# A nanobody against a DUF86 domain-containing protein

The target is a DUF86 domain-containing protein from Bacillaceae.

Target sequence: MKGITEKQRIFLTQYAGLLQEIDDAAQYAGECYIQGDEDIADRLLASVSTGLIPYNPENMTLTSIFIEDKEAMDQLQHHYSAVLTATQLTEEFTSTKEKMQFLHETFIPALHQWHLTVQKYNPNGGNQYAPH

Starting nanobody, numbered sequentially along the chain: QVQLQESGGGLVQAGGSLRLSCTASGRGVSRRAMGWFRQAPGKDREFVAAISGFGGSTDNAGSVKGRFTISRDNAKNTVYLQMNSLKPEDTAVYYCAATILWRARAPEEYDYWGQGTQVTVSS

Structure prediction before any mutation:
Amino acid sequence: MKGITEKQRIFLTQYAGLLQEIDDAAQYAGECYIQGDEDIADRLLASVSTGLIPYNPENMTLTSIFIEDKEAMDQLQHHYSAVLTATQLTEEFTSTKEKMQFLHETFIPALHQWHLTVQKYNPNGGNQYAPH
Amino acid sequence: QVQLQESGGGLVQAGGSLRLSCTASGRGVSRRAMGWFRQAPGKDREFVAAISGFGGSTDNAGSVKGRFTISRDNAKNTVYLQMNSLKPEDTAVYYCAATILWRARAPEEYDYWGQGTQVTVSS
Repeated sequence: MKGITEKQRIFLTQYAGLLQEIDDAAQYAGECYIQGDEDIADRLLASVSTGLIPYNPENMTLTSIFIEDKEAMDQLQHHYSAVLTATQLTEEFTSTKEKMQFLHETFIPALHQWHLTVQKYNPNGGNQYAPH
Repeated sequence: QVQLQESGGGLVQAGGSLRLSCTASGRGVSRRAMGWFRQAPGKDREFVAAISGFGGSTDNAGSVKGRFTISRDNAKNTVYLQMNSLKPEDTAVYYCAATILWRARAPEEYDYWGQGTQVTVSS
């Protein structure tokens, strides 16, 4: 773990916030599927997934931080694979059940695992001289 | 279903500042991404800024980056555009818009639109 630069720390703080935002949107998309609002859920999930495309395993900032952590890079690849599938959601799945299954069994778990790794790398983002 | 009302437009000298407001009403407005667009006479509607409904991440057009800031107050269902260092080329009708998408730059991706508010920047 070497010291990360101040620019990398700022990036990780912003990126962790983005990943939390995407998680909130994915959860809301799941609620929309349950309520029968499939068109809304499809549009929202595709939109957030498209927004994640720049944060791929070849992103220069991400590789500058994580390239020597093989487990982190594997988690990024797993997360990114789910992102790509989600951008093609209506081409990949024909039923609401399949979409919800993908969302809850693949997309969200991969996002949560990657988000946790990003948070671990950002000690100042969770800097917590929290009162005892 | 969603209704949008802009306010805060007016006349301002170059170098000055102005804050636009957009009040939203309707089902699910706090979950909608909100955008500001502008249209000068004889020109196409141009993306200015957007803010997501899921954590407030923002996106600004290059021409206003560093000068304009979009923000939102979900308790008031209101989105703001703080415009600083105004230039005559910022003169336009400014429109507020809403979409279910996470964020979007293209006008056709927005489902609901306000009536617009005039901003005029004199030299």

All structures and outcomes here come from computed predictions, and none reflects a measured affinity.

## The CDR3 and CDR2 loops

The first design makes two substitutions in the binder's CDR3: tyrosine in place of Leu101 and tyrosine in place of Glu109. Leu101 rests against target Arg43 and Ser47, while Glu109 only grazes Arg43. The design comes out behind in the prediction, so the starting sequence remains the parent, the best design so far and the basis for the next. Tyr101 keeps the leucine's partners, and Tyr109 makes no stable contact. Either substitution could be responsible.

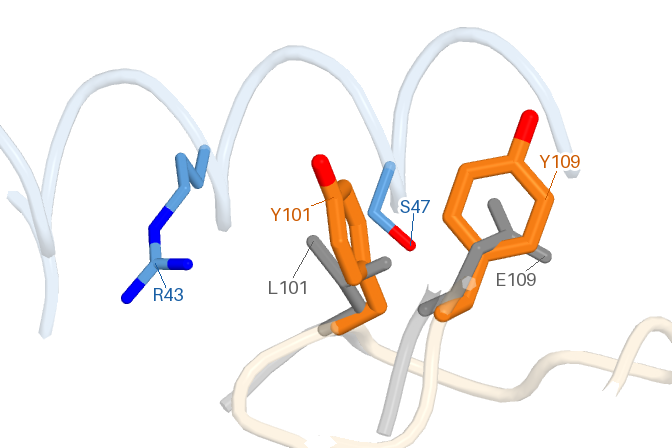
Tyrosines in place of Leu101 and Glu109 near target Arg43 and Ser47, with old side chains in gray, new ones in orange and target residues in blue. Here and below, any dashes link polar atoms that lie close in one sampled model; the text counts only contacts that most of the models share.

In CDR2, methionine goes in place of Gly55, which lies at the edge of contact with target Glu21. This is expected to hurt badly, and the model can no longer place the binder with confidence. Glycine takes up little room and allows backbone angles that other residues resist, and the loop may need either property here.

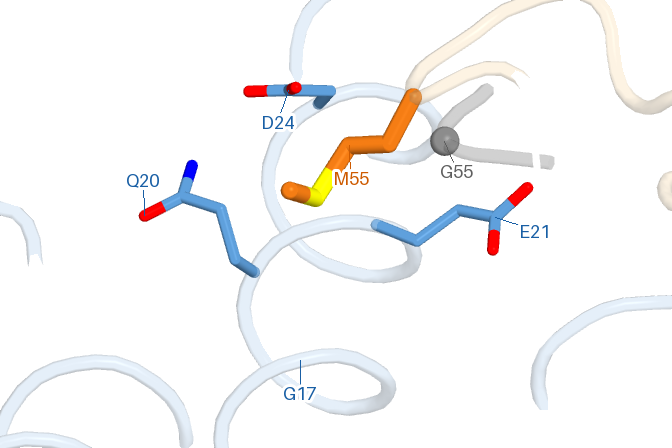
Methionine in place of Gly55, with target Gly17, Gln20, Glu21 and Asp24.

The next design has serine in place of Ala106, a CDR3 residue with no lasting contact with the target. The prediction is essentially unchanged, and the parent is kept. Serine also stays clear of the target, so its added hydroxyl probably has little to gain or disturb.

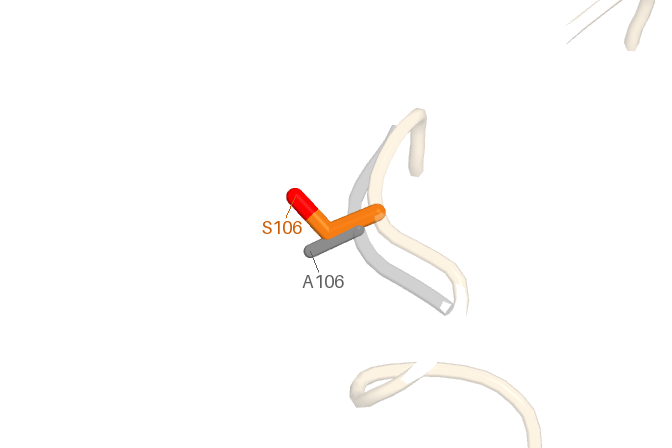
Serine in place of Ala106, with no target residue near enough to be drawn.

Tyrosine in place of Leu101 now appears alone, at the position that meets target Arg43 and Ser47. It comes out behind the parent. The tyrosine retains Ser47 but loses Arg43, and a broad, rigid ring may fit this site less well than leucine does. This substitution is therefore enough to cause a setback without any change at position 109.

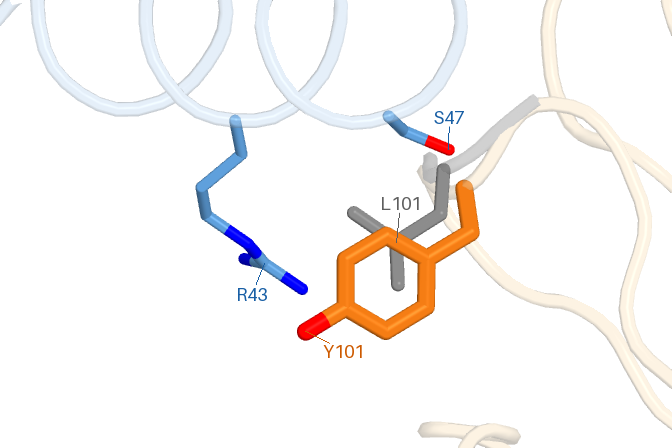
Tyrosine in place of Leu101, beside target Arg43 and Ser47.

## CDR2 and the helix bearing target Glu21

Aspartate is put in place of the binder's Gly56, which makes only glancing contact with target Glu21. The substitution is expected to hurt, even though the backbone of Asp56 forms a hydrogen bond to Glu21. That bond may not repay the cost of losing a flexible glycine and bringing one negative charge near another.

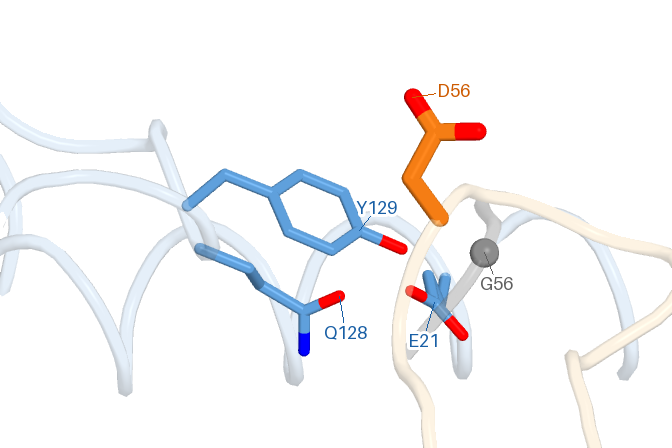
Aspartate in place of Gly56, with target Glu21, Gln128 and Tyr129.

Another CDR2 design carries lysine in place of Phe54, whose ring lies against target Asp24, Ala25, Tyr28 and Leu44. It falls far behind in the prediction, with no reliable binding arrangement. Lysine could in principle pair with Asp24, but the rest of this patch is largely nonpolar. A flexible, charged chain is probably a poor replacement for the ring that covers it.

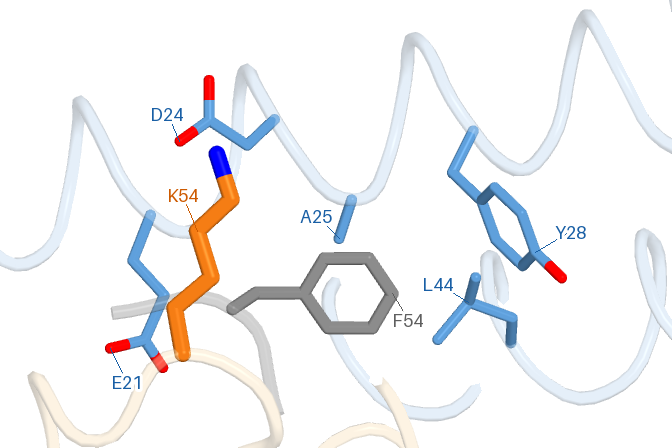
Lysine in place of Phe54, laid onto the parent's pose with target Glu21, Asp24, Ala25, Tyr28 and Leu44.

Arginine in place of Gly56 brings a positive charge to the position that brushes target Glu21. The prediction puts this design far behind, and its placement on the target becomes uncertain. Since both charges fare worse than glycine, the likelier requirement at position 56 is small size or backbone freedom.

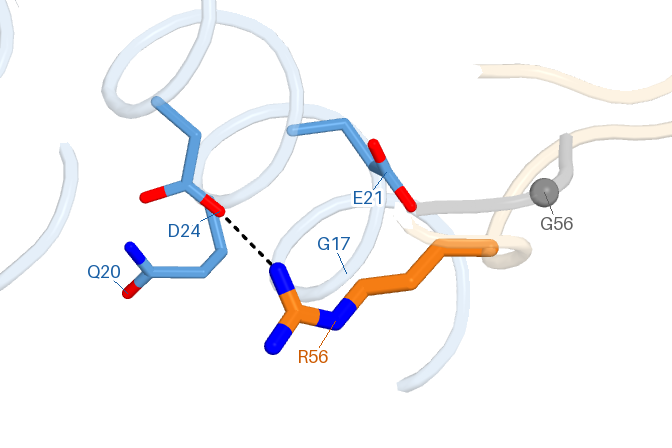
Arginine in place of Gly56, with target Gly17, Gln20, Glu21 and Asp24.

## Around target Arg43 and Tyr28

Back in CDR3, lysine stands in place of Leu101, the neighbor of target Arg43 and Ser47. The design comes out about level with the parent and is not carried forward. Lys101 touches Ser47 but not Arg43, and its hydrocarbon stem may do part of leucine's job. Tyrosine alone gave the same contact pattern with a poorer outcome, so losing Arg43 cannot by itself explain that setback.

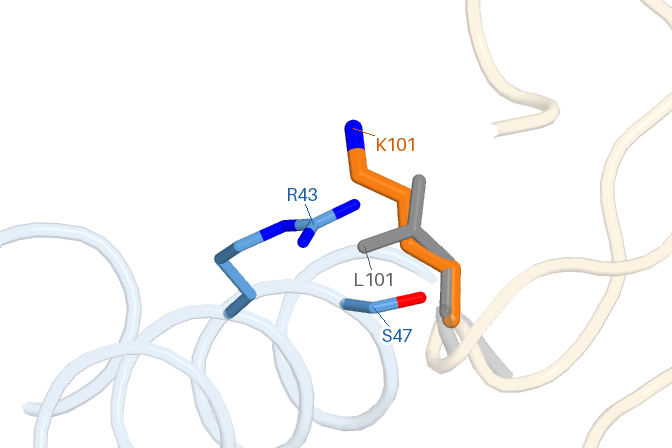
Lysine in place of Leu101, beside target Arg43 and Ser47.

The next design combines valine in place of Ile100 with aspartate in place of Leu101. In the parent, Ile100 sits against target Ile40 and Arg43, and Leu101 against Arg43 and Ser47. The pair is expected to hurt, and the modelled complex is too uncertain to read contacts from. Aspartate might seem a natural partner for Arg43, but both substitutions remove nonpolar surface, which may matter more. Their separate effects cannot be told apart here.

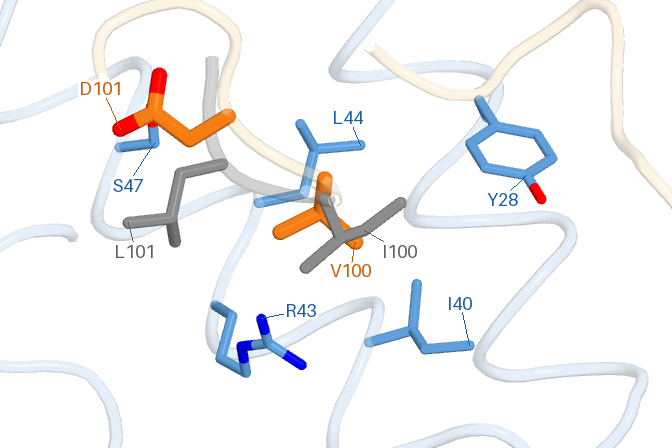
Valine and aspartate in place of Ile100 and Leu101, with target Tyr28, Ile40, Arg43, Leu44 and Ser47.

In CDR1, aspartate goes in place of Arg31, which leans on target Tyr28. This design trails far behind in the prediction and has no dependable docked position. Arginine can lay its long chain and positive tip against an aromatic ring, and a short, negative aspartate probably offers neither interaction.

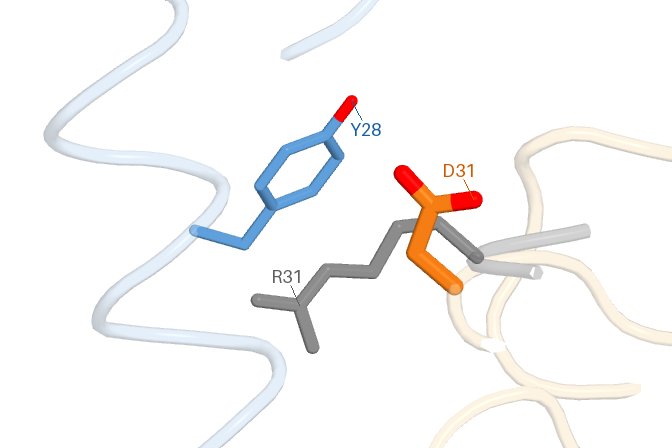
Aspartate in place of Arg31, next to target Tyr28.

Valine in place of Ile100 is then paired with isoleucine in place of Leu101, in the stretch of CDR3 that covers target Ile40, Arg43 and Ser47. The design comes out ahead in the prediction and becomes the parent. Val100 still meets Ile40 and Arg43, and Ile101 still meets Arg43 and Ser47, while the binder's Ser57 loses its backbone hydrogen bond to target Glu21.

These contacts do not explain the gain, though side chains that branch close to the backbone may steady the loop. Because valine is common to this design and the one with Asp101, the comparison does show that isoleucine suits position 101 better than aspartate.

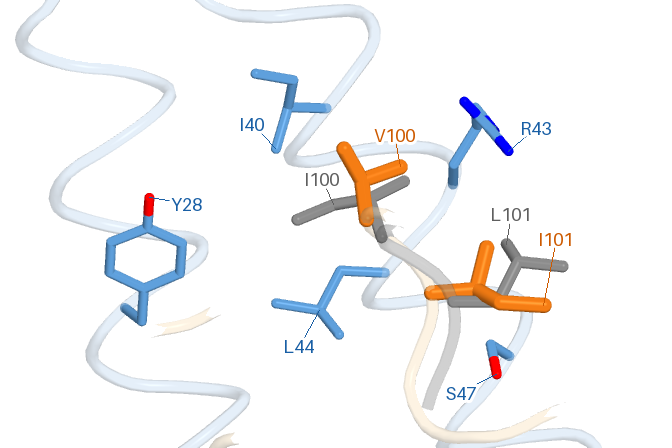
Valine and isoleucine in place of Ile100 and Leu101, with target Tyr28, Ile40, Arg43, Leu44 and Ser47.

## CDR1 and CDR3 at the interface

On this parent, leucine is placed where the binder's Arg31 contacts target Tyr28. A large loss is predicted, and the binder finds no convincing position. Leucine could supply nonpolar contact with a ring, so the result suggests that arginine's reach or charge also matters.

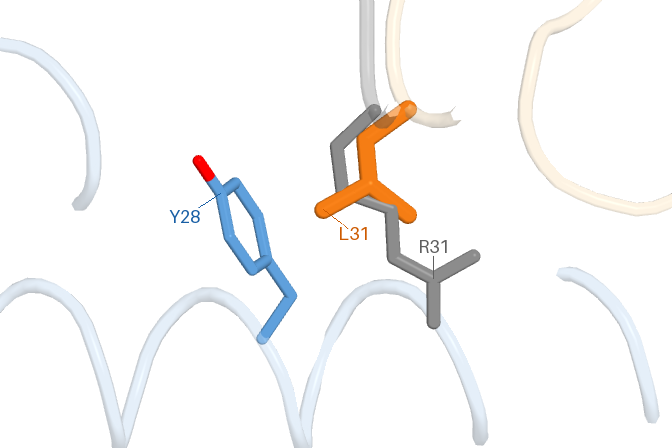
Leucine in place of Arg31, next to target Tyr28.

Two CDR1 substitutions come together next: phenylalanine in place of Gly28 and isoleucine in place of Arg31. The binder's Gly28 just skims the target's Tyr28, the same residue that Arg31 lies against. The design comes out far behind, without a trustworthy model of the complex. Losing arginine is a plausible cause, given the earlier designs, but the added ring could also crowd the loop.

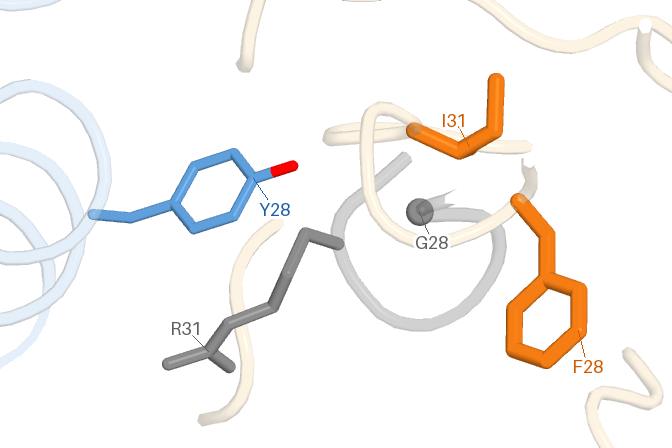
Phenylalanine and isoleucine in place of binder Gly28 and Arg31, laid onto the parent's pose with target Tyr28.

In CDR3, glycine goes in place of Arg103, which has only marginal contact with target Ser47. The substitution is expected to help, and this design is the new parent. Gly103 makes no steady contact, and the binder's Ile101 no longer rests on Ser47, so added contacts do not account for the gain. Glycine may let the loop settle more comfortably beside Trp102, or the binder may benefit from shedding a positive charge on the loop that faces target Arg43.

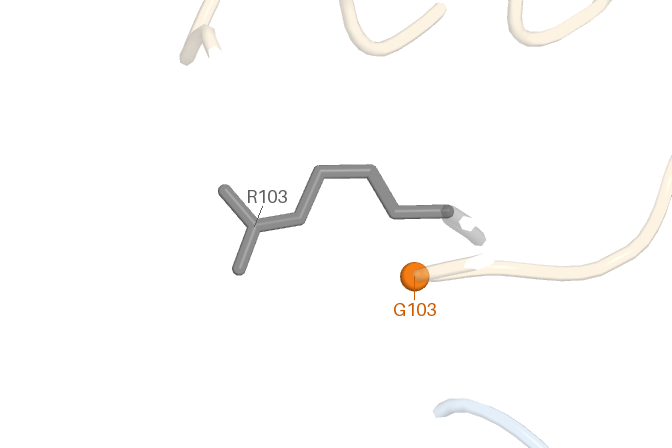
Glycine in place of Arg103, with no target residue near enough to be drawn.

With Gly103 retained, valine is tried in place of Arg31, the binder's contact with target Tyr28. The prediction drops far behind the parent and leaves the binder's position unresolved. Valine is short and uncharged, so it probably lacks what leucine lacked.

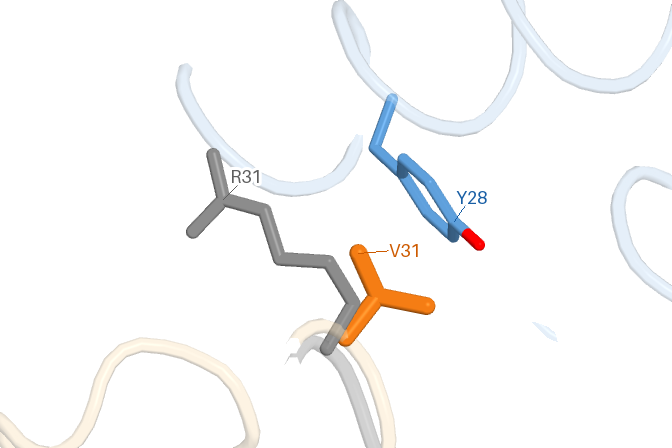
Valine in place of Arg31, laid onto the parent's pose with target Tyr28.

Lysine in place of Arg31 alters the same contact with target Tyr28. This time the predicted result is about even, and the parent keeps its arginine. Lys31 lies against Tyr28 as arginine does. The two share a long chain ending in a positive charge, which suggests that this combination, perhaps through attraction between the charge and the ring, is what the position needs.

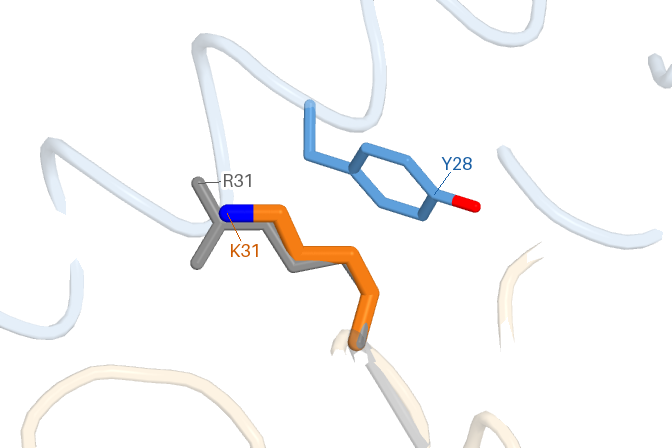
Lysine in place of Arg31, next to target Tyr28.

Another design has leucine in place of the binder's Gly28, which lightly touches target Tyr28, and leaves Arg31 intact. It is expected to hurt severely, and no well-defined complex emerges. A bulky residue at position 28 can thus be damaging on its own, perhaps by crowding the contact or distorting CDR1. The earlier design with Phe28 and Ile31 may have suffered at both positions.

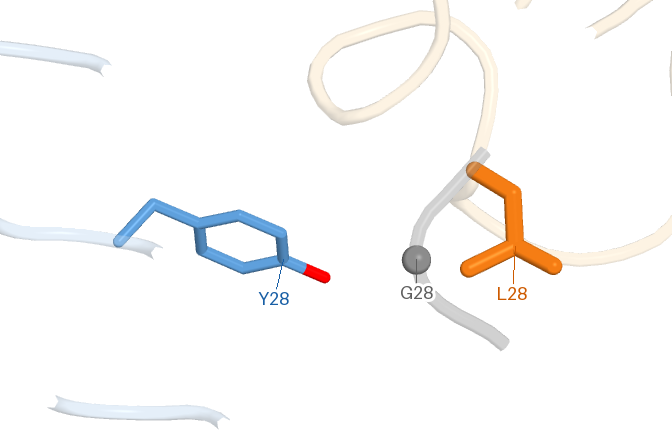
Leucine in place of binder Gly28, laid onto the parent's pose with target Tyr28.

Isoleucine in place of Val100 restores the starting residue at a CDR3 position that contacts target Ile40 and Arg43. The design comes out ahead in the prediction and is kept. Ile100 holds those contacts and also reaches target Leu44, while the binder's Trp102 gains contact with target Gly51. The extra carbon probably fills the nonpolar site more completely. This hints that the earlier gain from Val100 with Ile101 came from position 101, although the parent has since acquired Gly103.

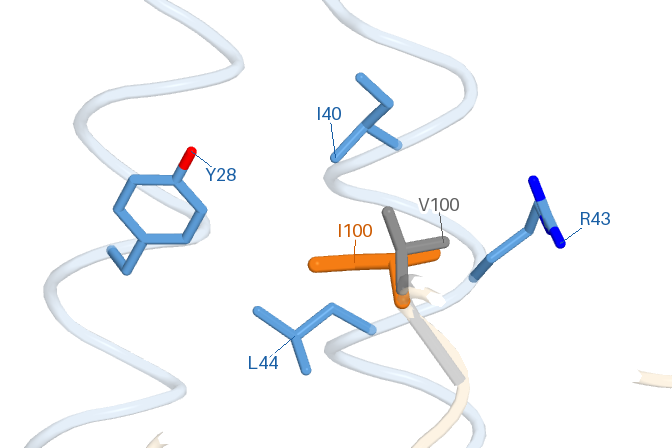
Isoleucine in place of Val100, with target Tyr28, Ile40, Arg43 and Leu44.

## What the predictions favor

That last design is the best overall. It comes out far ahead of the starting nanobody, with a confidently predicted interface, and differs from it only by isoleucine in place of Leu101 and glycine in place of Arg103.

Final sequence: QVQLQESGGGLVQAGGSLRLSCTASGRGVSRRAMGWFRQAPGKDREFVAAISGFGGSTDNAGSVKGRFTISRDNAKNTVYLQMNSLKPEDTAVYYCAATIIWGARAPEEYDYWGQGTQVTVSS

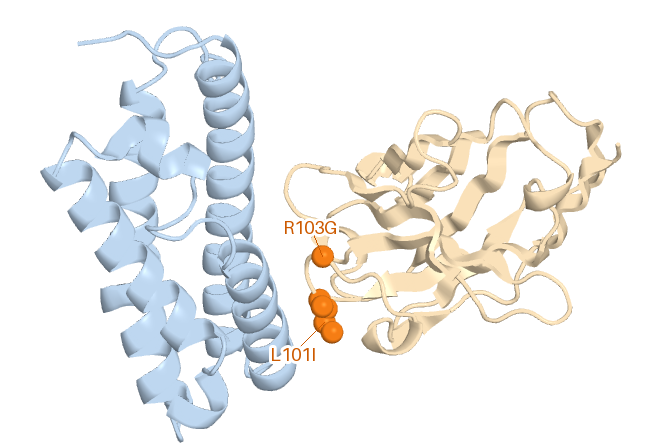
The final complex, with the target in pale blue, the binder in pale orange and the side chains that differ from the start as orange spheres.

The predictions favor a binder that covers the target's helices with nonpolar side chains. Phe54 supplies an aromatic ring against target Glu21, Asp24, Ala25, Tyr28 and Leu44. Isoleucine suits position 100, against Ile40, Arg43 and Leu44, and position 101, against Arg43. Target Tyr28 is best met by a long, positive side chain at binder position 31, either arginine or lysine.

Other modelled contacts come from residues that were never varied, so their importance is inferred from the structure alone. The binder's Trp102 lies against target Leu18, Ser47, Val48 and Gly51, and hydrogen-bonds to Glu21 and, through a backbone interaction, to Ser47. Binder Ser52 and Ser57 also hydrogen-bond to Glu21, while Asp111 and Arg27 form salt bridges with target Arg43 and Asp37, respectively.

Around these contacts, the predictions favor glycine at binder positions 28, 55, 56 and 103. They argue against bulk at 28, 55 and 56, an acidic or purely aliphatic residue at 31, lysine at 54, and tyrosine or aspartate at 101. An opposite charge nearby on the target is not reason enough to replace a glycine or a well-fitted nonpolar side chain.